Replacing residues in a nanobody against a YCII-related protein

The target is a YCII-related domain-containing protein from Bacteroidota, possibly one domain of a longer chain. The modelled site combines a helical surface, bearing methionines, phenylalanines and glutamates, with neighbouring strands and loops.

Target sequence: MKAVVFYEHADAPMEKFMEVFPKHEIFEADFIKSGKVLGSGAFSNPGEGVMAIFVNKEAAEEFVKGDPFVLAGLVAKVTVREWDDELM

Starting nanobody (VHH): EVQLVESGGGVVQPGGSLRLSCAASGFTISDYPMYWYRQAAGIERELIASIFDDGGTKYVDSVKGRFTISRDNSENTMYLQMNSLRAEDTGLYYCAAGNPNRSLLSSSSVYWGQGTLVTVSS

Backbone model:
């Protein structure tokens, strides 16, 4: 069963996000390369955050635990939900 | 189309100077905070200098006093003046712009240039 992760960003200066961003990119790239993440992106409205789709809940929880944005306190809320994808 | 194009990189001896340019198109640079990053081989990009909407600047300690970020709004161009260059300054230099009205947790909210190579050889 796939898992979906939602992030809502913290109220922090843009510079803090820009400082951490390169570390997050490398971290995410490793998950993409290993096939653990299936999709990732931002919602179109400001403040709605981002979501990503993982192959399973274990991969999603591993990602959240190690994500440089989470470790730096730049994510105010994390929601993880298992998702029964009926089209794939 | 938003585009950032870096130029001014090259080969220089230790103690030398270079001035990098970041020409922007598709947006007005005075509307956005702008940034310089550098990337040494085998590591992630490092944010080294920032210029904010109000003209304020910030630098990491390793470049403070040697590098100066600036911009010319009439030319829609940002600059990085690099003085007293050291071997550890060698790398690709990127300019970036972030949109404060978009989620910064996504790479799609940051515009990057292609980079310009700076080599400081002893």

Numbering runs sequentially along each chain and follows no antibody scheme. All structures and binding outcomes here come from computation, not measurement. Each step makes replacements in the running best binder, initially the starting nanobody.

The first step makes Arg102Ile and Ser103Asp in the binder's CDR3 loop. Arg102 has no steady target contact, while Ser103 rests against target Gly49. Is this variant predicted to be the better binder? Yes, and it becomes the running best. Asp103 reaches target Val50 as well as Gly49, and binder Leu104 gains target His9, although binder Pro33 and Ser107 lose contacts. Ile102 finds no steady partner. The loop may sit more favorably, but neither replacement can take the credit alone.

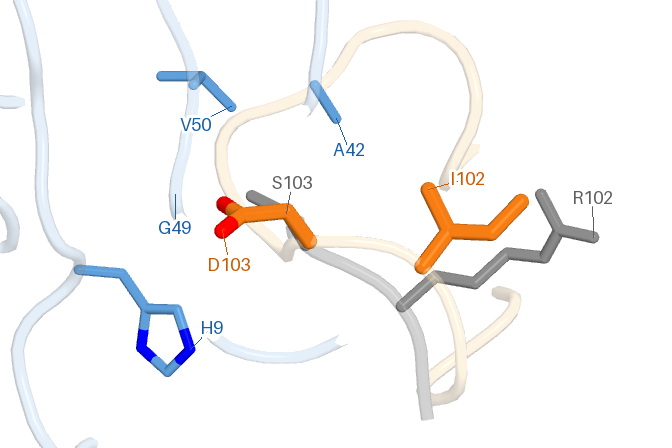
Ser103Asp and Arg102Ile, with old side chains gray, new ones orange, and target His9, Ala42, Gly49 and Val50 blue. These views use one predicted model apiece and draw its polar contacts as dashes; the description keeps to bonds found in a majority of the models.

Gly98, also in CDR3, only grazes target Met14. Does predicted binding go down after Gly98Leu? No, it goes up, and Leu98 is carried forward. The leucine lies against target Met14 and Met18, and binder Pro33 regains Met14, though some other contacts lapse. A nonpolar side chain probably fills space that glycine leaves open beside the methionines.

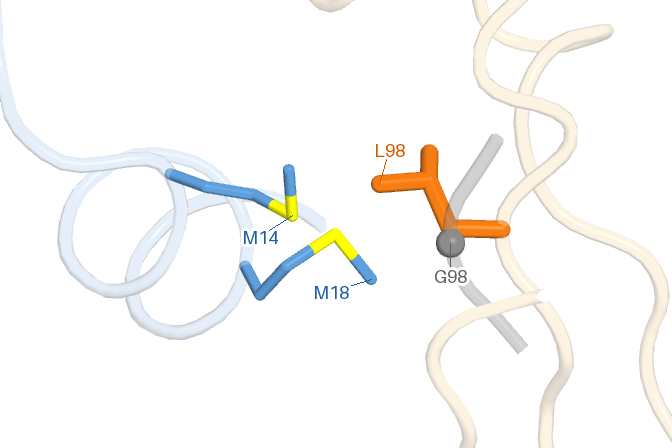
Gly98Leu with target Met14 and Met18.

In CDR2, Ser50 hydrogen-bonds to target Glu15, while CDR3's Ser106 brushes target Phe21, Ala42 and Val50. Should Ser50Tyr and Ser106Tyr be adopted? No, together they are predicted to undermine binding severely. Tyr50 touches Glu15 without the hydrogen bond, and Tyr106 meets target Gly41 and Ala42. The lost bond, crowding by the rings, or both may be responsible.

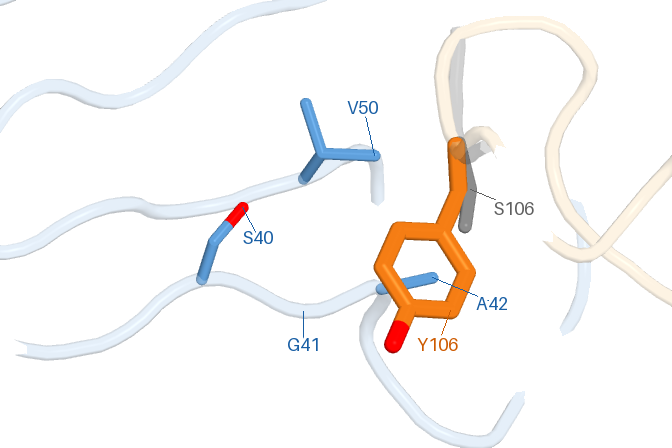
Ser106Tyr with target Ser40, Gly41, Ala42 and Val50.

Tyr35 in CDR1 touches target Met18, and Leu105 in CDR3 nestles among target Tyr7, His9, Phe17, Val50, Phe69 and Val75. Do Tyr35Phe and Leu105Asp make the modelled association less stable? Yes, far less, and both are dropped. Phe35 keeps Met18. Asp105 hydrogen-bonds to target His24 but loses much of the leucine's packing and lies near target Asp67. Placing a carboxylate in a largely nonpolar pocket, close to a like charge, is probably costly.

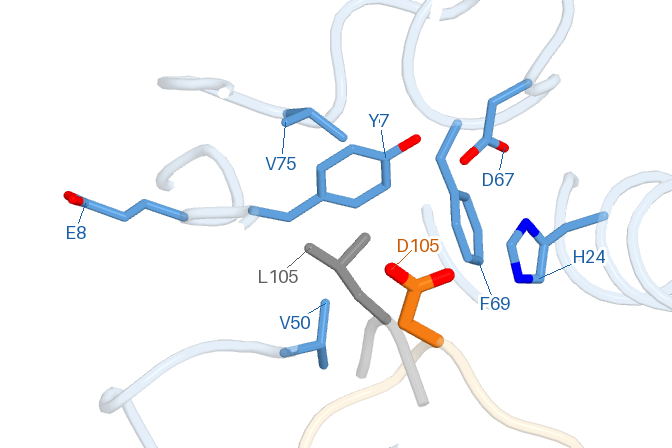
Leu105Asp with target Tyr7, His24, Val50, Asp67 and Phe69.

Binder Asp103 contacts target Gly49 and Val50, and Val110 in CDR3 contacts target Met18 and Phe21. Would Asp103Leu with Val110Tyr give a stronger or weaker binder? Much weaker, by prediction, so the running best stands. The variant cannot be placed reliably on the target, which leaves no contacts to explain the result.

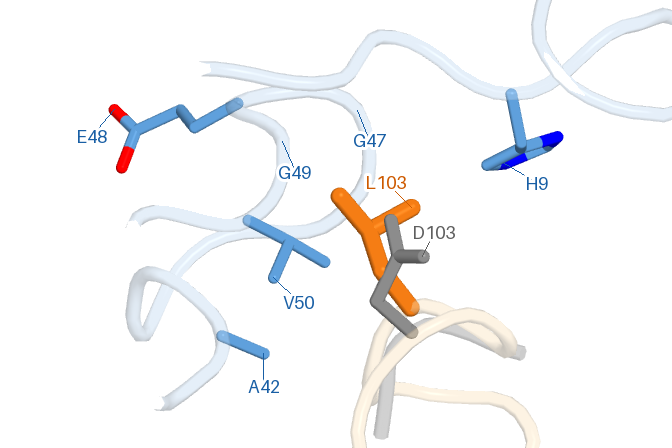
Asp103Leu with target His9, Ala42, Gly49 and Val50.

Binder Leu98 spans target Met14 and Met18, while Asp103 adjoins target Gly49 and Val50. Is Leu98Val with Asp103Pro a good or bad idea for binding? A bad one, as predicted binding drops, and the pair is discarded. Val98 keeps only Met18, and Pro103 trades Gly49 for target Ala42. Valine's shorter reach or proline's constrained backbone could account for it.

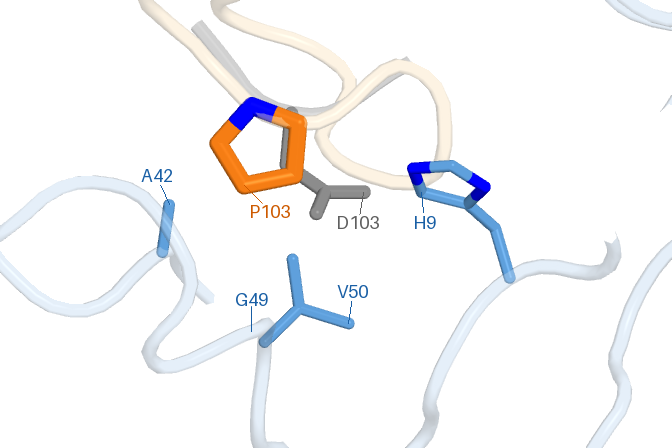
Asp103Pro with target His9, Ala42, Gly49 and Val50.

Next to that same Asp103, binder Leu104 leans on target Phe17. Is a variant with Asp103Met and Leu104Phe predicted to bind better? No, far worse, and it is set aside. Met103 moves to target Pro46, Phe104 exchanges Phe17 for target His9 and Val50, and binder Leu105 loses target Val75. The larger side chains may be unseating the loop.

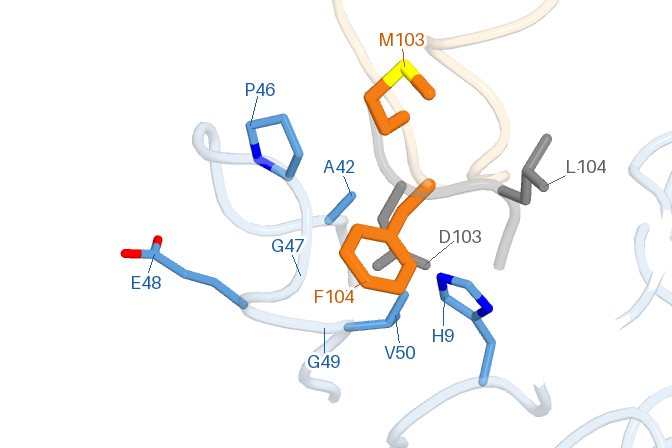
Asp103Met and Leu104Phe with target His9, Pro46, Gly49 and Val50.

Lys58 in CDR2 now makes only glancing contact with target Glu15, and binder Val110 sits against target Met18 and Phe21. Does computed binding fall after Lys58Arg and Val110Phe? Yes, steeply, so neither stays. Arg58 touches Glu15 and forms a salt bridge with target Glu19, while Phe110 keeps the valine's partners. These contacts do not explain the loss, though the ring may fit poorly.

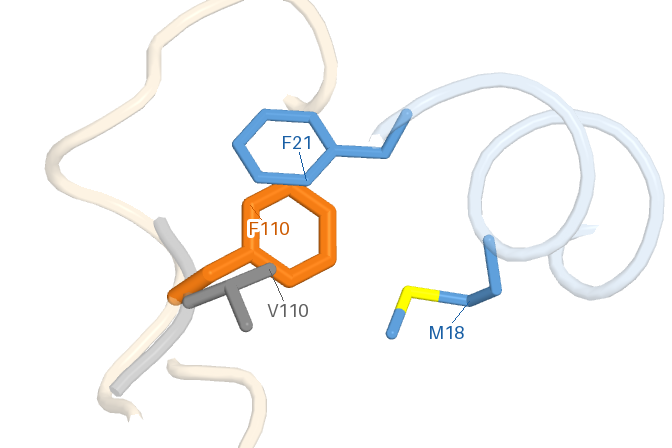
Val110Phe with target Met18 and Phe21.

Should Val110Leu, a modest enlargement against target Met18 and Phe21, be adopted on its own? No, it is predicted to weaken binding. Leucine touches the same residues, and framework Leu47 of the binder loses target Glu19. Since leucine and valine are both nonpolar, the difference probably lies in valine's compact, beta-branched shape.

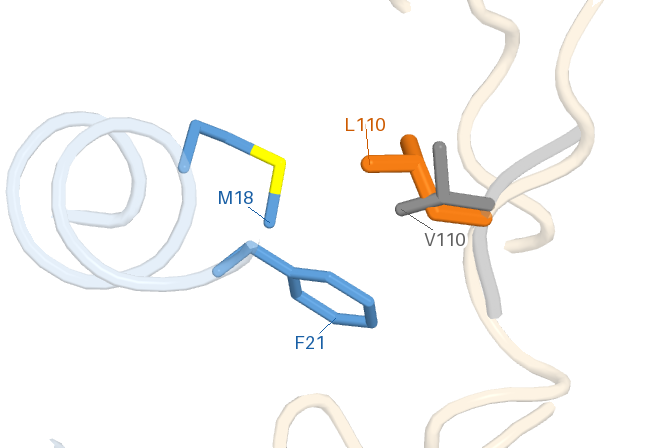
Val110Leu with target Met18 and Phe21.

Binder Leu105 occupies the pocket around target Phe17 and Phe69, and Val110 covers target Met18 and Phe21. Do Leu105Glu and Val110Trp destabilize the modelled complex? Yes, greatly, and both are rejected. No dependable binding arrangement emerges, so buried charge and excess bulk are plausible causes only.

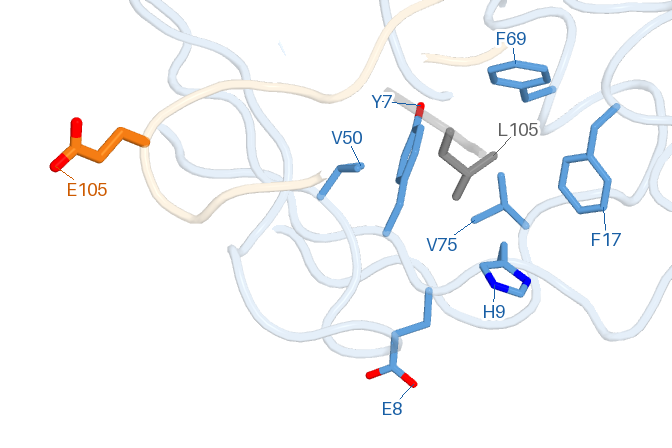
Leu105Glu with target Tyr7, His9, Phe17, Val50, Phe69 and Val75.

With binder Tyr35 on target Met18 and Leu105 in its pocket, would Tyr35Ile and Leu105Phe make a stronger or weaker binder? The prediction is much weaker, leaving the running best unchanged. Ile35 retains Met18, and Phe105 keeps the leucine's partners while adding target Leu74. More contacts need not mean a better fit: the pocket may be too tight, or position 35 may miss its ring.

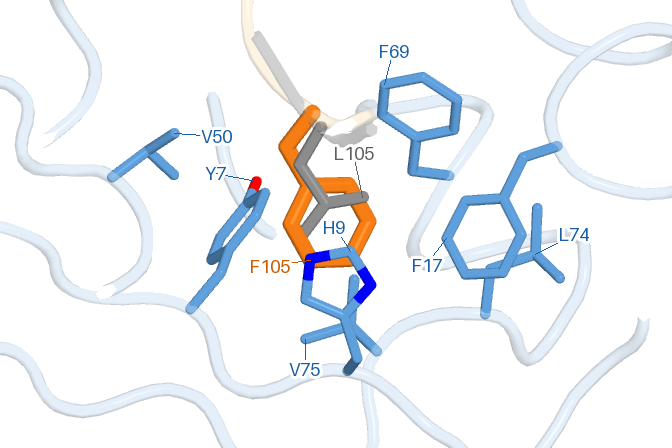
Leu105Phe with target Tyr7, Phe17, Phe69, Leu74 and Val75.

Asp103Ser restores the binder's original residue beside target Gly49 and Val50. Is that good or bad for binding? Neither, as predicted binding holds steady, and Asp103 stays. Serine keeps only Gly49, while binder Leu104 gains target Met14. The aspartate's charge seems dispensable, which hints that Ile102 contributes to the first step's gain.

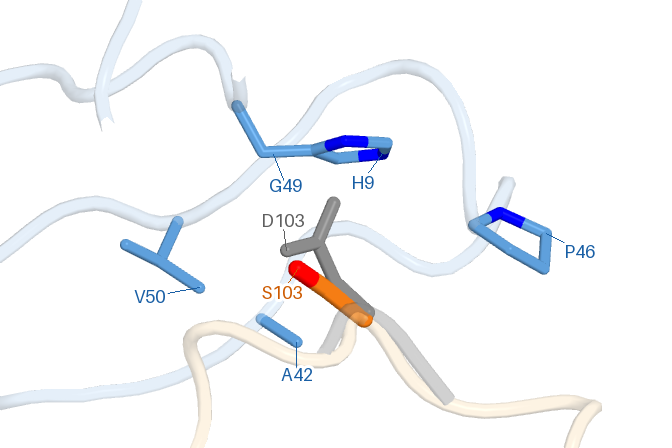
Asp103Ser with target His9, Ala42, Gly49 and Val50.

Asp103Arg and Val110Pro change the binder residues facing target Gly49 and Val50, and Met18 and Phe21, respectively. Is this the better binder by prediction? No, it is far worse and is not kept. The nanobody shifts on the target, Arg103 meets target Ala42, and binder Leu105 loses target His9 and Val75, though Pro110 keeps the valine's partners. Either replacement could be distorting CDR3.

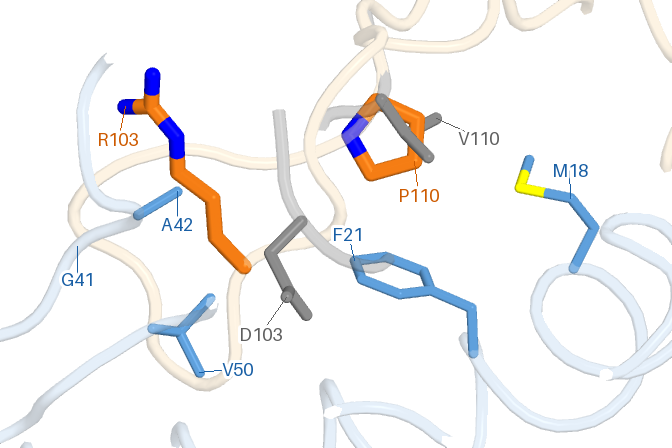
Asp103Arg and Val110Pro with target Met18, Phe21, Ala42 and Val50.

Val110Met alone offers a flexible side chain where valine meets target Met18 and Phe21. Does predicted binding go down? Yes, so valine remains. The partners are unchanged and give no explanation, but as with leucine, a longer side chain appears to suit this spot less well.

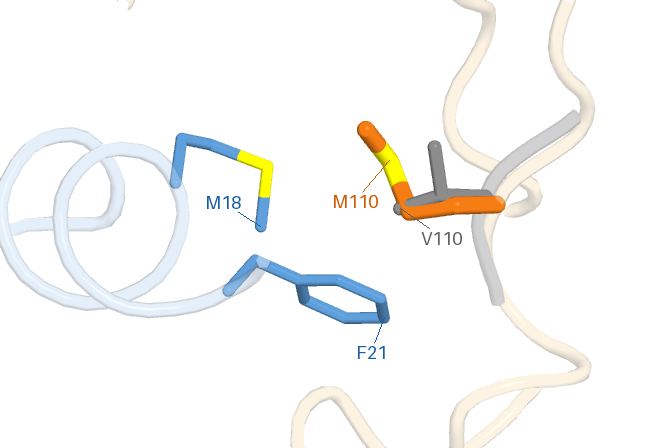
Val110Met with target Met18 and Phe21.

Binder Tyr35 touches target Met18, and binder Leu104 touches target Phe17. Should Tyr35Trp and Leu104Ile be adopted? Yes, they are predicted to boost binding, and both join the running best. Each keeps its partner and adds target Met14, and Ile104 also reaches target His9. Binder Phe52 gains Met14 too, while Leu98 gives up Met18. Enclosing Met14 more fully in nonpolar groups may explain the pair's success.

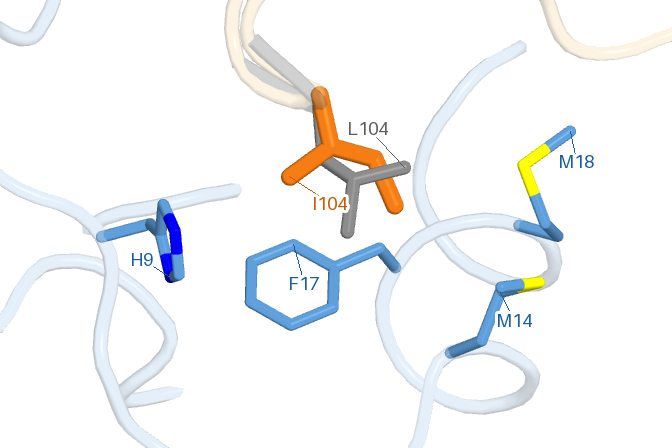
Leu104Ile with target His9, Met14, Phe17 and Met18.

Pro33 in CDR1 rests on target Met14, and binder Ile104 on target His9, Met14 and Phe17. Do Pro33Val and Ile104Leu make the computed association less stable? Yes, by a wide margin, so both are dropped. Val33 still touches Met14, but Leu104 keeps only Phe17, and binder Phe52 loses Met14. Looser packing there is a likely cause, though losing proline's rigidity may also matter.

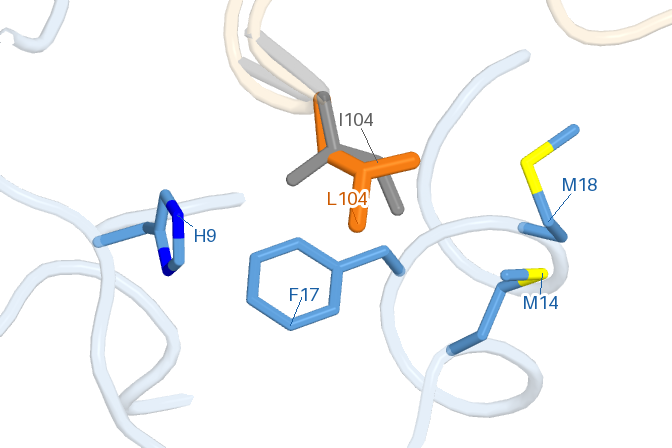
Ile104Leu with target His9, Met14, Phe17 and Met18.

Phe52 in CDR2 lies against target Met14 and Glu15, and binder Val110 against target Met18 and Phe21. Would Phe52His with Val110Leu be stronger or weaker? Weaker in the prediction, and it is not retained. His52 hydrogen-bonds to Glu15 but leaves Met14, while Leu110 keeps the same partners. Val110Leu is unfavorable alone in an earlier step, so the histidine need not be at fault.

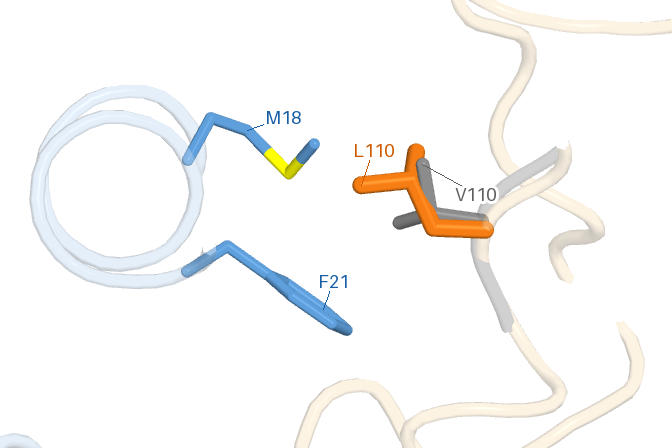
Val110Leu with target Met18 and Phe21.

Binder Asp103 adjoins target Gly49 and Val50, and Ser106 skims target Phe21, Ala42 and Val50. Are Asp103Phe and Ser106Tyr a good or bad idea? Bad, as predicted binding falls sharply, and neither is kept. Phe103 turns to target Pro46, Tyr106 meets Val50, and binder Leu105 loses target Phe17 and Val75. The flanking rings may pry that leucine partly out of its pocket.

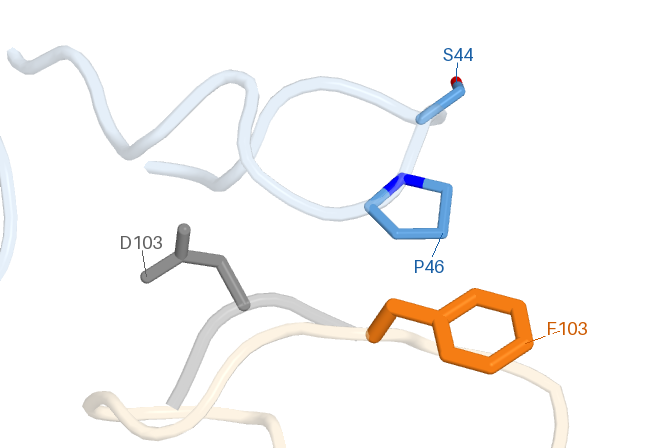
Asp103Phe with target Ser44 and Pro46.

Binder Phe52 touches target Met14 and Glu15, and Ser107 in CDR3 hydrogen-bonds to target Glu28. Does predicted binding go down after Phe52Gly and Ser107Thr? No, it stays about level, and the running best is unchanged. Gly52 has no steady contact and binder Lys58 loses its packing against Glu15, while Thr107 keeps the hydrogen bond and adds target Glu25. Either the ring contributes little or the threonine offsets its loss.

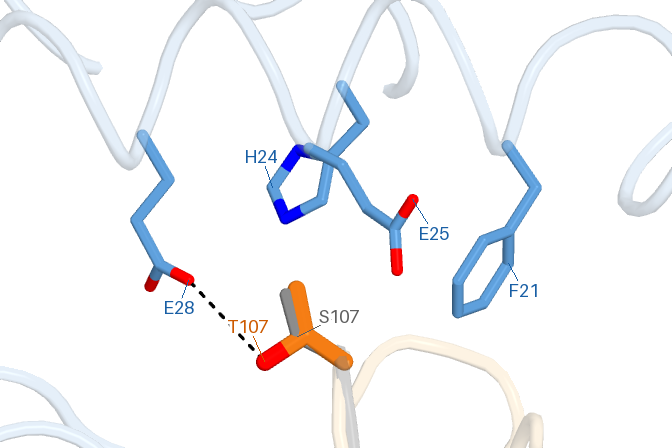
Ser107Thr with target Phe21, His24, Glu25 and Glu28.

The overall best design carries Tyr35Trp, Gly98Leu, Arg102Ile, Ser103Asp and Leu104Ile. It is predicted to bind far better than the starting nanobody, and its interface is modelled with confidence.

Final sequence: EVQLVESGGGVVQPGGSLRLSCAASGFTISDYPMWWYRQAAGIERELIASIFDDGGTKYVDSVKGRFTISRDNSENTMYLQMNSLRAEDTGLYYCAALNPNIDILSSSSVYWGQGTLVTVSS

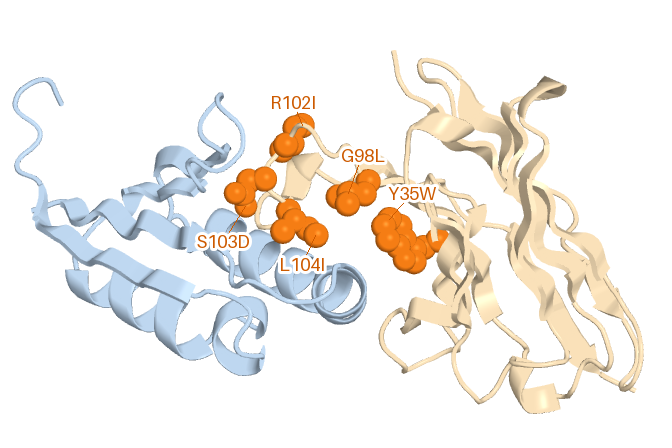
The final complex, with the target pale blue, the binder pale orange and side chains that differ from the start as orange spheres.

The predictions favor a binder that fits nonpolar side chains closely around target Met14 and Met18 and into the pocket beside target Phe17. Leucine serves better than glycine at binder position 98, and Trp35 with Ile104 helps as a pair, alongside Pro33. Leu105 fills the pocket, and every variant with an acid or a ring there fares much worse, though each carries another replacement too. Position 110 favors compact valine, since even leucine or methionine alone lowers predicted binding.

Around this core, the model retains salt bridges from binder Glu44 and Lys58 to target Lys23 and Glu15, and hydrogen bonds from binder Tyr37, Ser107 and Trp112 to the target's Met18 backbone, Glu28 and Glu25, respectively. Position 103 accepts small, polar aspartate or serine. On the evidence of paired replacements, the predictions discourage bulky residues or proline there, and tyrosine in place of the binder's serines at 50 and 106.